A surface of exposed leucines beside a β-strand poses a double chemical problem: a binder must cover the greasy side chains while satisfying the polar groups that it buries along with them. Here that surface, formed by strand and helix, belonged to the antibiotic biosynthesis monooxygenase of Pseudomonas alcaligenes, and the binder was a nanobody. All structures and binding effects below were computed, and none was measured.

Target sequence: MPQAIVGLVSCQAMRNQAATLEQRLVELQQRILTDAACQGCELLRQGEVWQLRGLWVSRQALEANLRLPHLQEMLGRLLGEGLVQRLELYQEASGFSRSSGG

Starting nanobody: QVQLVESGGGLVQAGGSLRLSCAASERNSILISMGWFRQAPGKEREFVAAINLFTGSTDYADSVKGRFTISRDNNKNTISLQMNSLKPEDTAVYYCAALTTNSSFRDEKADFHWGQGTQVTVSS

Predicted complex (target, then binder):
Amino acid sequence: MPQAIVGLVSCQAMRNQAATLEQRLVELQQRILTDAACQGCELLRQGEVWQLRGLWVSRQALEANLRLPHLQEMLGRLLGEGLVQRLELYQEASGFSRSSGG
Amino acid sequence: QVQLVESGGGLVQAGGSLRLSCAASERNSILISMGWFRQAPGKEREFVAAINLFTGSTDYADSVKGRFTISRDNNKNTISLQMNSLKPEDTAVYYCAALTTNSSFRDEKADFHWGQGTQVTVSS
Repeated sequence: MPQAIVGLVSCQAMRNQAATLEQRLVELQQRILTDAACQGCELLRQGEVWQLRGLWVSRQALEANLRLPHLQEMLGRLLGEGLVQRLELYQEASGFSRSSGG
Repeated sequence: QVQLVESGGGLVQAGGSLRLSCAASERNSILISMGWFRQAPGKEREFVAAINLFTGSTDYADSVKGRFTISRDNNKNTISLQMNSLKPEDTAVYYCAALTTNSSFRDEKADFHWGQGTQVTVSS
């Protein structure tokens, strides 16, 4: 019984890289939204911290998306182009569909 | 919580080879990089090798460059360390380590997740 999963890309921009980082995160968001298993993906900013929050039909769907070559290339460029001071990826069971009811 | 399970340690003659493996499992965090440290008796734990799970980029300590190769399995959170041309100085407990952030394996303040370690003994 699959449960909906929140996937999070959390980034703190390197000095003077906020605009470039934002452009890359918008590109990543648009690519993620093309996956039928993604139920929504929002990009949030607080200061120099950006969060890309995706809602996925299952953990397996999120993990399959992360293994796609173009996703690996996009994430690898974030790391290799020096855009982020700090990057973290994580996933957790959604509070939207089940944890609010339980 | 990240759990790391090492395998492949043992006793080998100088000049020989061993292959270590480390399998990771995680609940909420997604691993960014994995690698190896080692600790010989009476010495501080030292960095050996690391690989970024997204870029494939590798980093090696100078003492093992050209002799050790780190690699990853694209379909699993599993890495291997191929250790060739082993020397008695390579004798140590080898620890698998993992990061859930983009910190460097050379950063002493990084929040590493650690395995239990596997003994490698190189006799002369």

Numbering runs sequentially along each chain and follows no antibody scheme. Each variant made one replacement in the incumbent, the best nanobody up to that point, and was compared with it.

## Variant 1: I30P

Ile30, in the binder's CDR1, packed against target Leu66, Leu89, Tyr90 and Gln91, and formed a main-chain hydrogen bond with Leu89. I30P was predicted to weaken binding. No reliable pose emerged. Proline has less nonpolar reach and no backbone NH, and either could have mattered.

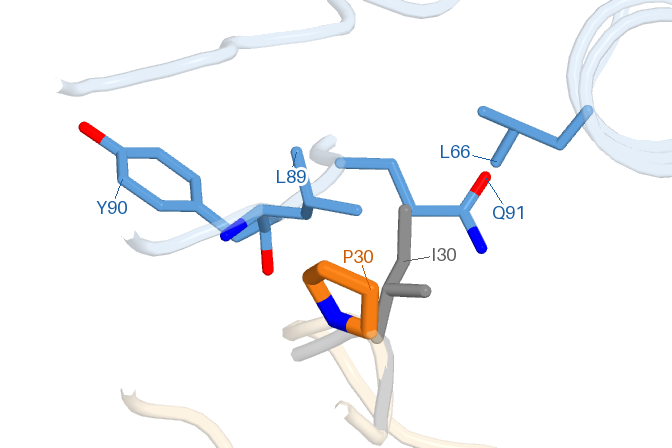
I30P overlaid on the incumbent's pose near target Leu66, Leu89, Tyr90 and Gln91, with the old side chain gray, the new one orange and target residues blue. In every panel, a dashed line is a polar contact in that particular model; only those that persist from model to model count as bonds in the text.

## Variant 2: I30V

I30V trimmed one carbon from the same isoleucine, which lay against target Leu66 and Leu89. The calculation disfavored it and could not place the nanobody with confidence. Valine keeps the backbone NH, so side-chain size probably counted in its own right.

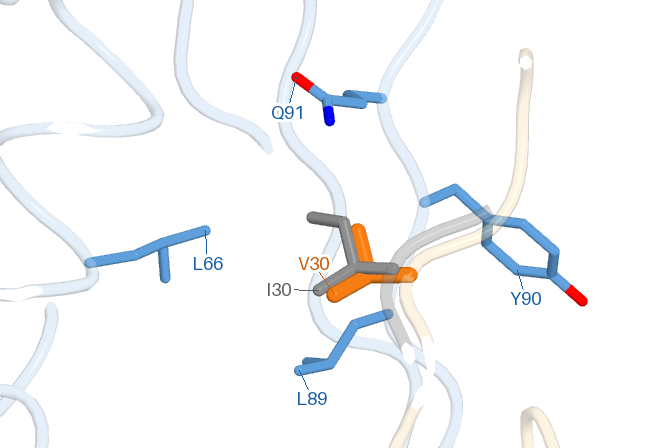
I30V beside target Leu66, Leu89, Tyr90 and Gln91.

## Variant 3: S29T

Ser29 of CDR1 only grazed target Leu89 and Tyr90, and S29T added a methyl group to it. This variant scored below the incumbent. Its pose was uncertain, and such faint original contacts did not explain the loss.

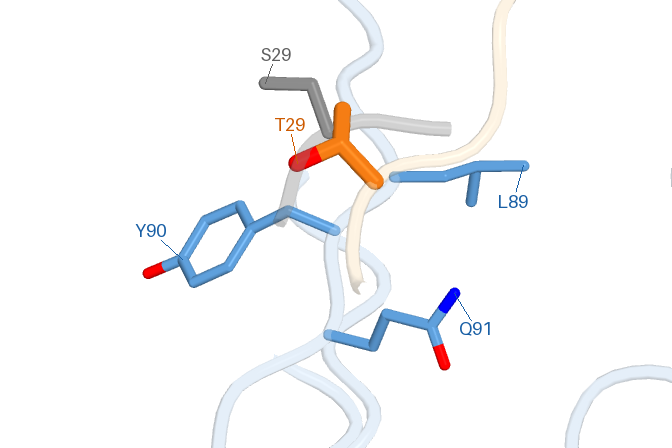
S29T overlaid on the incumbent's pose near target Leu89, Tyr90 and Gln91.

## Variant 4: I30S

I30S put a small polar side chain where isoleucine met the target's leucines. It was expected to hurt. The binding mode was unresolved, plausibly because serine cannot cover that nonpolar patch.

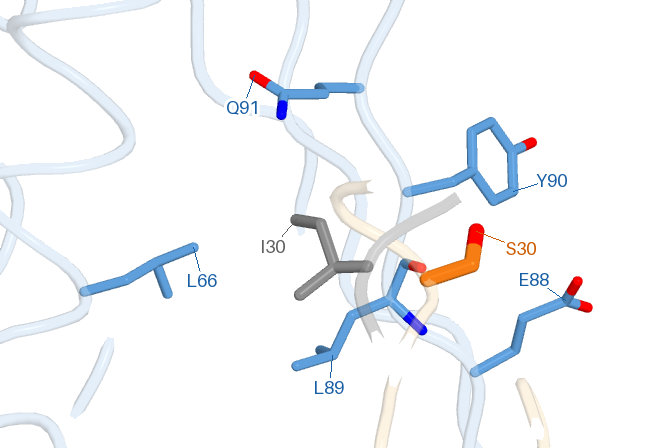
I30S overlaid on the incumbent's pose near target Leu66, Leu89 and Tyr90.

## Variant 5: S29P

S29P replaced the serine that brushed target Leu89 and Tyr90 with a ring. It was predicted to strengthen binding greatly and became the incumbent.

Pro29 packed on target Tyr90, and its neighbors rearranged. Binder Arg27 gained a salt bridge to target Glu63, and its backbone hydrogen bond moved from target Arg59 to Gln91. Binder Asn28 now bonded to the Gln91 backbone through its side chain instead of its main chain, while Ile30 lost touch with target Leu66. Proline restricts backbone rotation, so it may have held CDR1 in a shape suited to the strand.

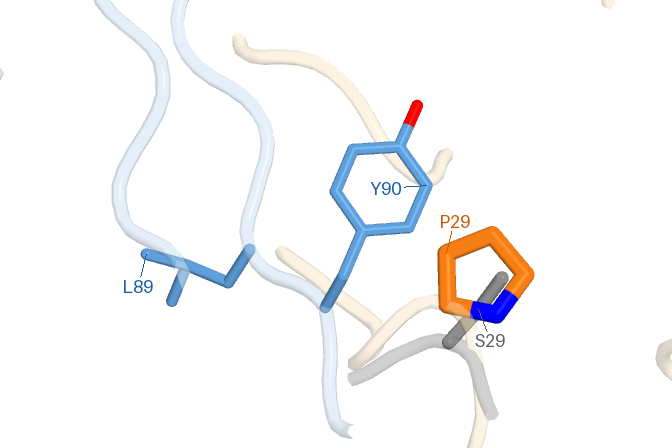
S29P beside target Leu89 and Tyr90.

## Variant 6: F54Y

In CDR2, Phe54 rested on target Leu75 and Leu89. F54Y, which added a hydroxyl, was expected to reduce affinity sharply. No dependable pose was found. The hydroxyl may have been too bulky or too polar for a place among leucines.

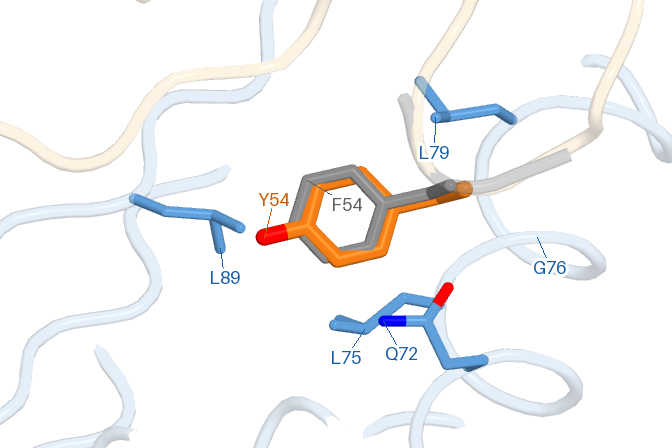
F54Y beside target Gln72, Leu75, Leu79 and Leu89.

## Variant 7: N28T

N28T replaced the CDR1 asparagine that packed on target Tyr90 and Gln91 and hydrogen-bonded to the Gln91 backbone. It scored far below the incumbent, with no settled pose. Threonine's hydroxyl sits closer to the main chain and probably could not stand in for the amide.

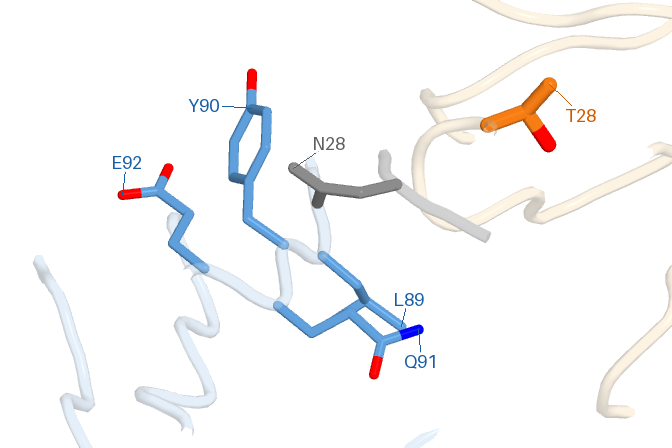
N28T overlaid on the incumbent's pose near target Tyr90, Gln91 and Glu92.

## Variant 8: N28D

N28D kept the shape of the side chain bonded to target Gln91 but made it an acid. The calculation strongly disfavored this variant and left its placement in doubt. Aspartate's carboxylate cannot donate a hydrogen bond, and nearby target Glu92 may also have repelled it.

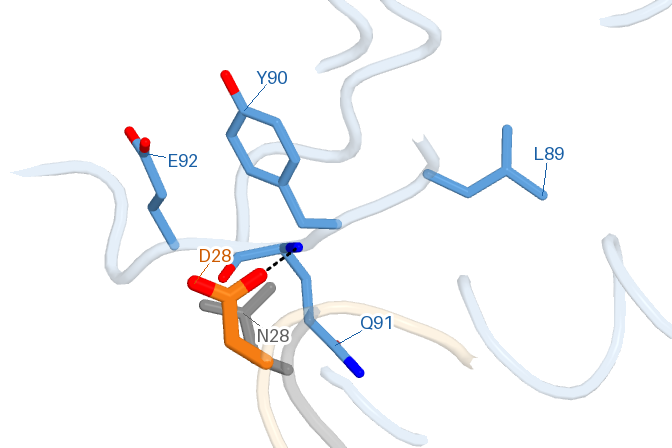
N28D beside target Tyr90, Gln91 and Glu92.

## Variant 9: F54R

F54R exchanged the ring lying on target Leu75 and Leu89 for a long, positive side chain. Binding was predicted to weaken greatly. The model gave no trustworthy complex, perhaps reflecting the cost of burying a charge against leucines.

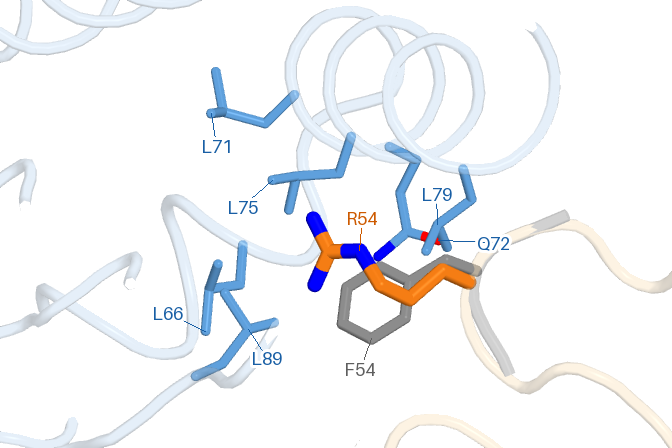
F54R overlaid on the incumbent's pose near target Leu66, Gln72, Leu75 and Leu89.

## Variant 10: E108P

Glu108 in CDR3 had no stable contact with the target. E108P scored about level with the incumbent and was not kept. The proline also made no lasting contact, suggesting that this position contributed little to the interface.

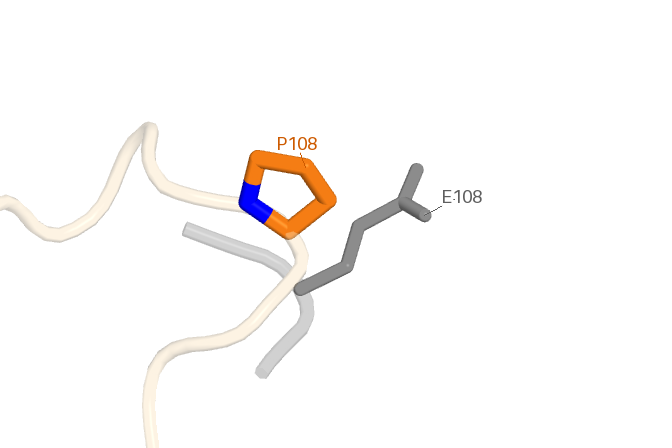
E108P, with no target residue close enough to be drawn.

## Variant 11: N102T

Asn102 of CDR3 packed against target Leu79, Arg86 and Leu87 and hydrogen-bonded to the Leu87 backbone. N102T was expected to hurt badly. The pose became unreliable, probably because threonine lacked the reach to make that bond.

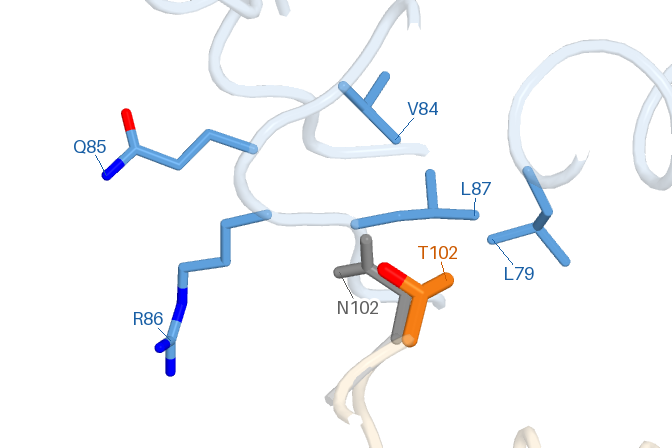
N102T overlaid on the incumbent's pose near target Leu79, Arg86 and Leu87.

## Variant 12: N28V

N28V put a branched hydrocarbon in place of the amide bonded to target Gln91. A large drop in affinity was predicted, and no convincing pose appeared. Valine's side chain cannot hydrogen-bond at all, which again pointed to a need for the amide.

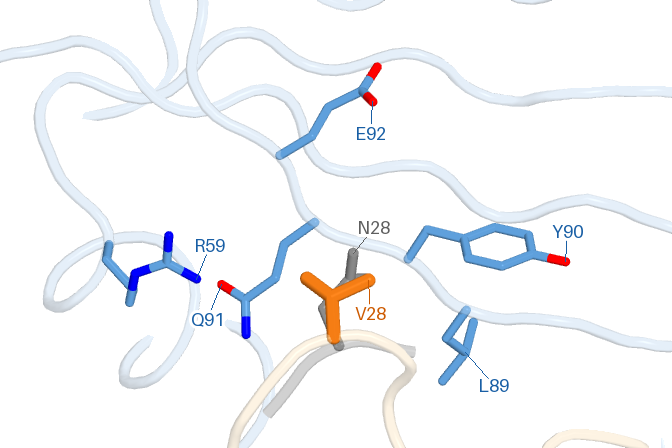
N28V beside target Tyr90, Gln91 and Glu92.

## Variant 13: I30F

In the incumbent, Ile30 touched target Leu89, Tyr90 and Gln91 and kept its main-chain bond to Leu89. I30F was predicted to leave binding about unchanged, so isoleucine stayed.

Phe30 reached further, to target Leu62 and Leu66. Binder Pro29 picked up target Glu63 and Leu66, and the Arg27 backbone bonded to target Arg67. However, the main-chain bond to Leu89, the Glu63 salt bridge and the bonds from binder Arg27 and Asn28 to Gln91 disappeared. Extra packing apparently offset lost polar contacts.

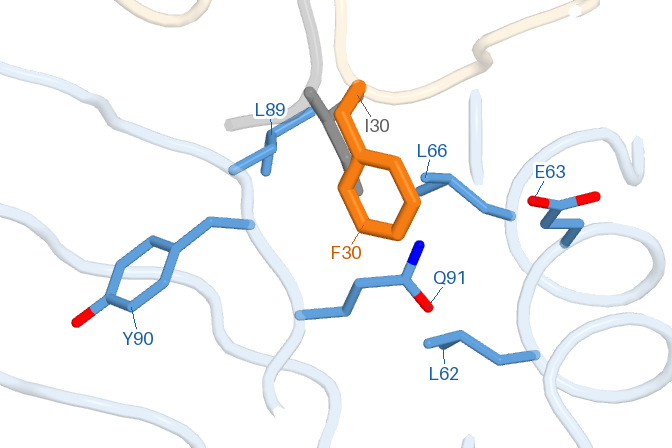
I30F beside target Leu62, Leu66, Leu89 and Tyr90.

## Variant 14: N102S

N102S shortened the side chain that bonded to the target's Leu87 backbone and lay on Leu79 and Arg86. It was heavily disfavored by the calculation, and the nanobody's position was ambiguous. As with threonine, a short hydroxyl seemed a poor substitute for the amide.

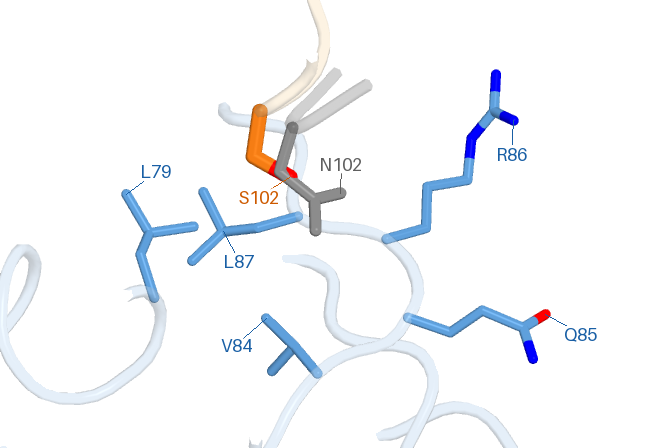
N102S beside target Leu79, Arg86 and Leu87.

## Variant 15: L31P

Leu31 of CDR1 made no persistent contact with the target. L31P was expected to enhance affinity greatly, and this variant took over as the incumbent.

Pro31 formed no steady contact either, but other binder residues gained packing: Ile30 on target Leu66, Ile32 on Leu87 and Thr55 on Leu79. The effect was presumably indirect, with a stiffer loop presenting the isoleucines on either side more effectively.

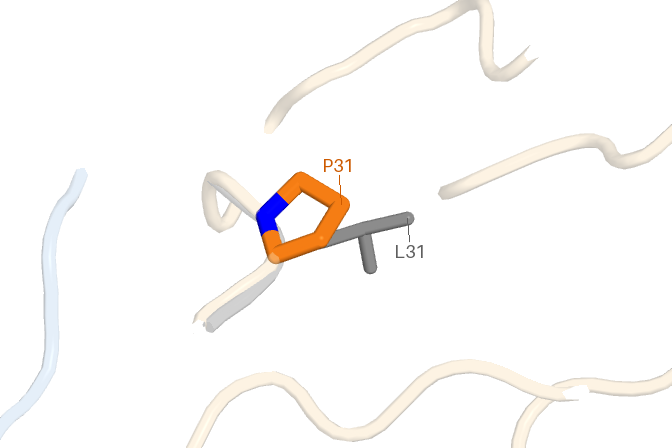
L31P, with no target residue close enough to be drawn.

## Variant 16: P29Y

P29Y replaced the proline resting on target Tyr90 with a large aromatic residue. The variant scored far below the incumbent.

Tyr29 touched both target Glu88 and Tyr90, yet binder Arg27 lost its salt bridge and bonded to target Arg59 again. Binder Asn28 regained its main-chain bond to target Gln91 and packed on Tyr90, but lost its Gln91 packing and a hydrogen bond to Glu92. This partial return to the starting arrangement suggested that proline mattered mainly for loop shape.

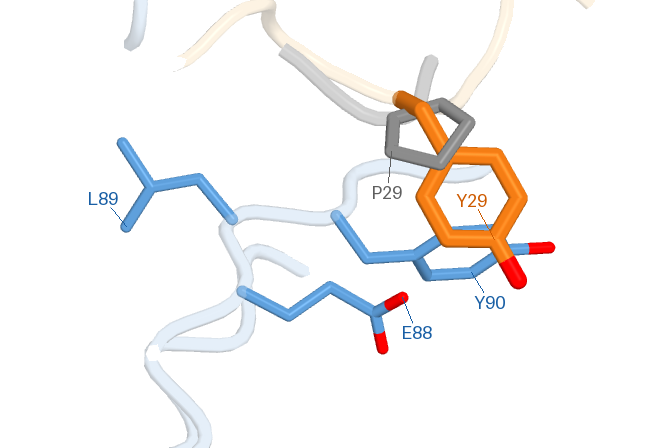
P29Y beside target Glu88, Leu89 and Tyr90.

## Variant 17: F54D

By now Phe54 contacted target Leu66, Gln72, Leu75 and Leu89. F54D was predicted to weaken binding severely, and it yielded no credible pose. A small acid would probably leave the leucines uncovered while placing a charge among them.

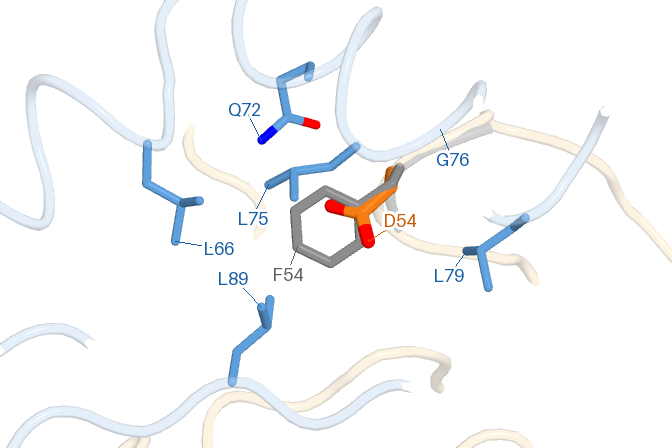
F54D overlaid on the incumbent's pose near target Leu66, Gln72, Leu75 and Leu89.

## Variant 18: R27N

Arg27 of CDR1 formed a salt bridge with target Glu63 and a backbone hydrogen bond to Gln91. R27N was expected to reduce affinity. Asn27 kept the backbone bond but not the salt bridge, and binder Ile30 and Phe54 both came away from target Leu66. The charge pair may have helped seat the nanobody against that helix.

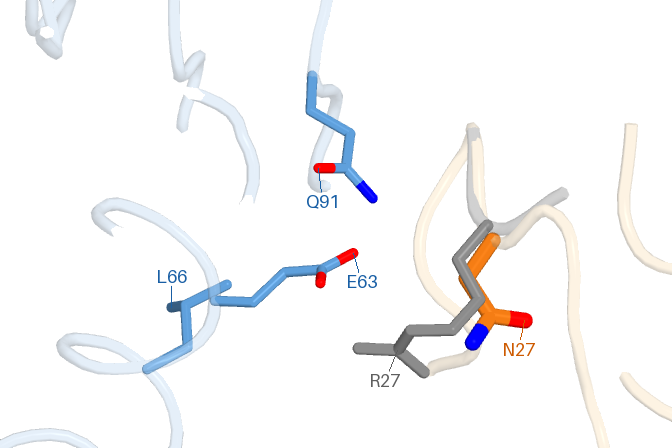
R27N beside target Glu63, Leu66 and Gln91.

## Variant 19: N28Y

Asn28 now packed on target Gln91 and hydrogen-bonded to both its backbone and Glu92. The calculation strongly disfavored N28Y. Tyr28 lay on target Tyr90, Gln91 and Glu92 and still bonded to Glu92, but the bond to the Gln91 backbone vanished. Binder Ile30 and Phe54 also lost target Leu66. Broader contact apparently could not replace a well-placed amide.

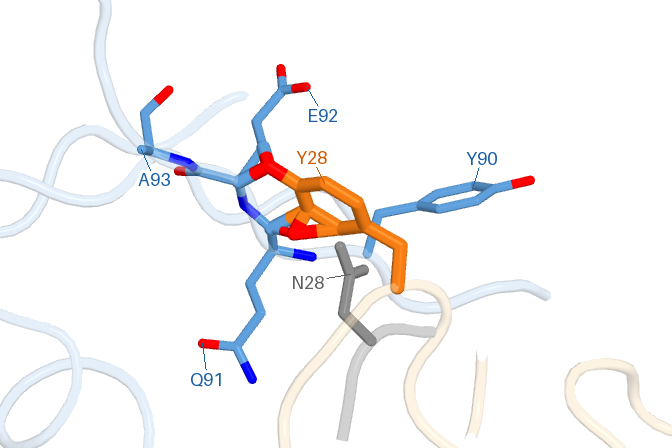
N28Y beside target Tyr90, Gln91 and Glu92.

## The resulting design

The best design was variant 15, carrying S29P and L31P. It scored far above the starting nanobody, and its interface was modelled with confidence.

Final nanobody: QVQLVESGGGLVQAGGSLRLSCAASERNPIPISMGWFRQAPGKEREFVAAINLFTGSTDYADSVKGRFTISRDNNKNTISLQMNSLKPEDTAVYYCAALTTNSSFRDEKADFHWGQGTQVTVSS

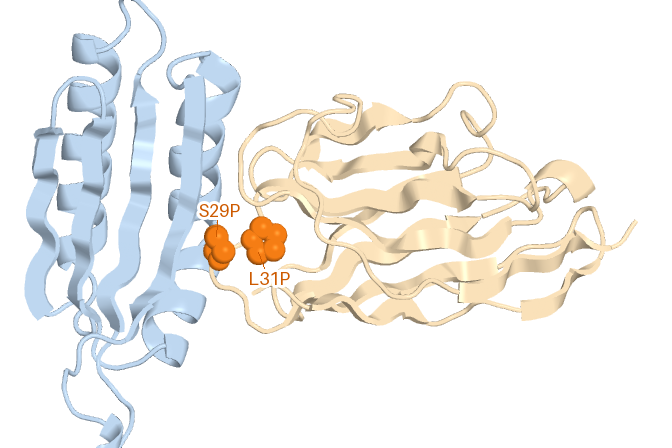
The final complex, with the target pale blue, the binder pale orange and the side chains that differ from the start as orange spheres.

## What the predictions favored

The predictions favored a binder that hydrogen-bonded along the target strand and covered the adjoining leucines. Binder Asn28 and Asn102 addressed the backbone of target Gln91 and Leu87, and every replacement tried for either was strongly disfavored. Position 30, at target Leu66 and Leu89, called for a large nonpolar side chain, with isoleucine and phenylalanine about equal. Position 54 favored phenylalanine against target Leu66, Leu75 and Leu89, and position 27 favored arginine opposite Glu63. Binder Ile32, Thr55, Thr101, Asn74 and Asn75 also made contacts but were never varied.

Prolines at binder positions 29 and 31 gave the large predicted gains, probably by shaping CDR1, whereas proline was unfavorable at 30 and neutral at 108. The changes to avoid, by these predictions, were shrinking residue 30, adding a hydroxyl or charge at 54, and giving up either amide or the loop's prolines in pursuit of more contact.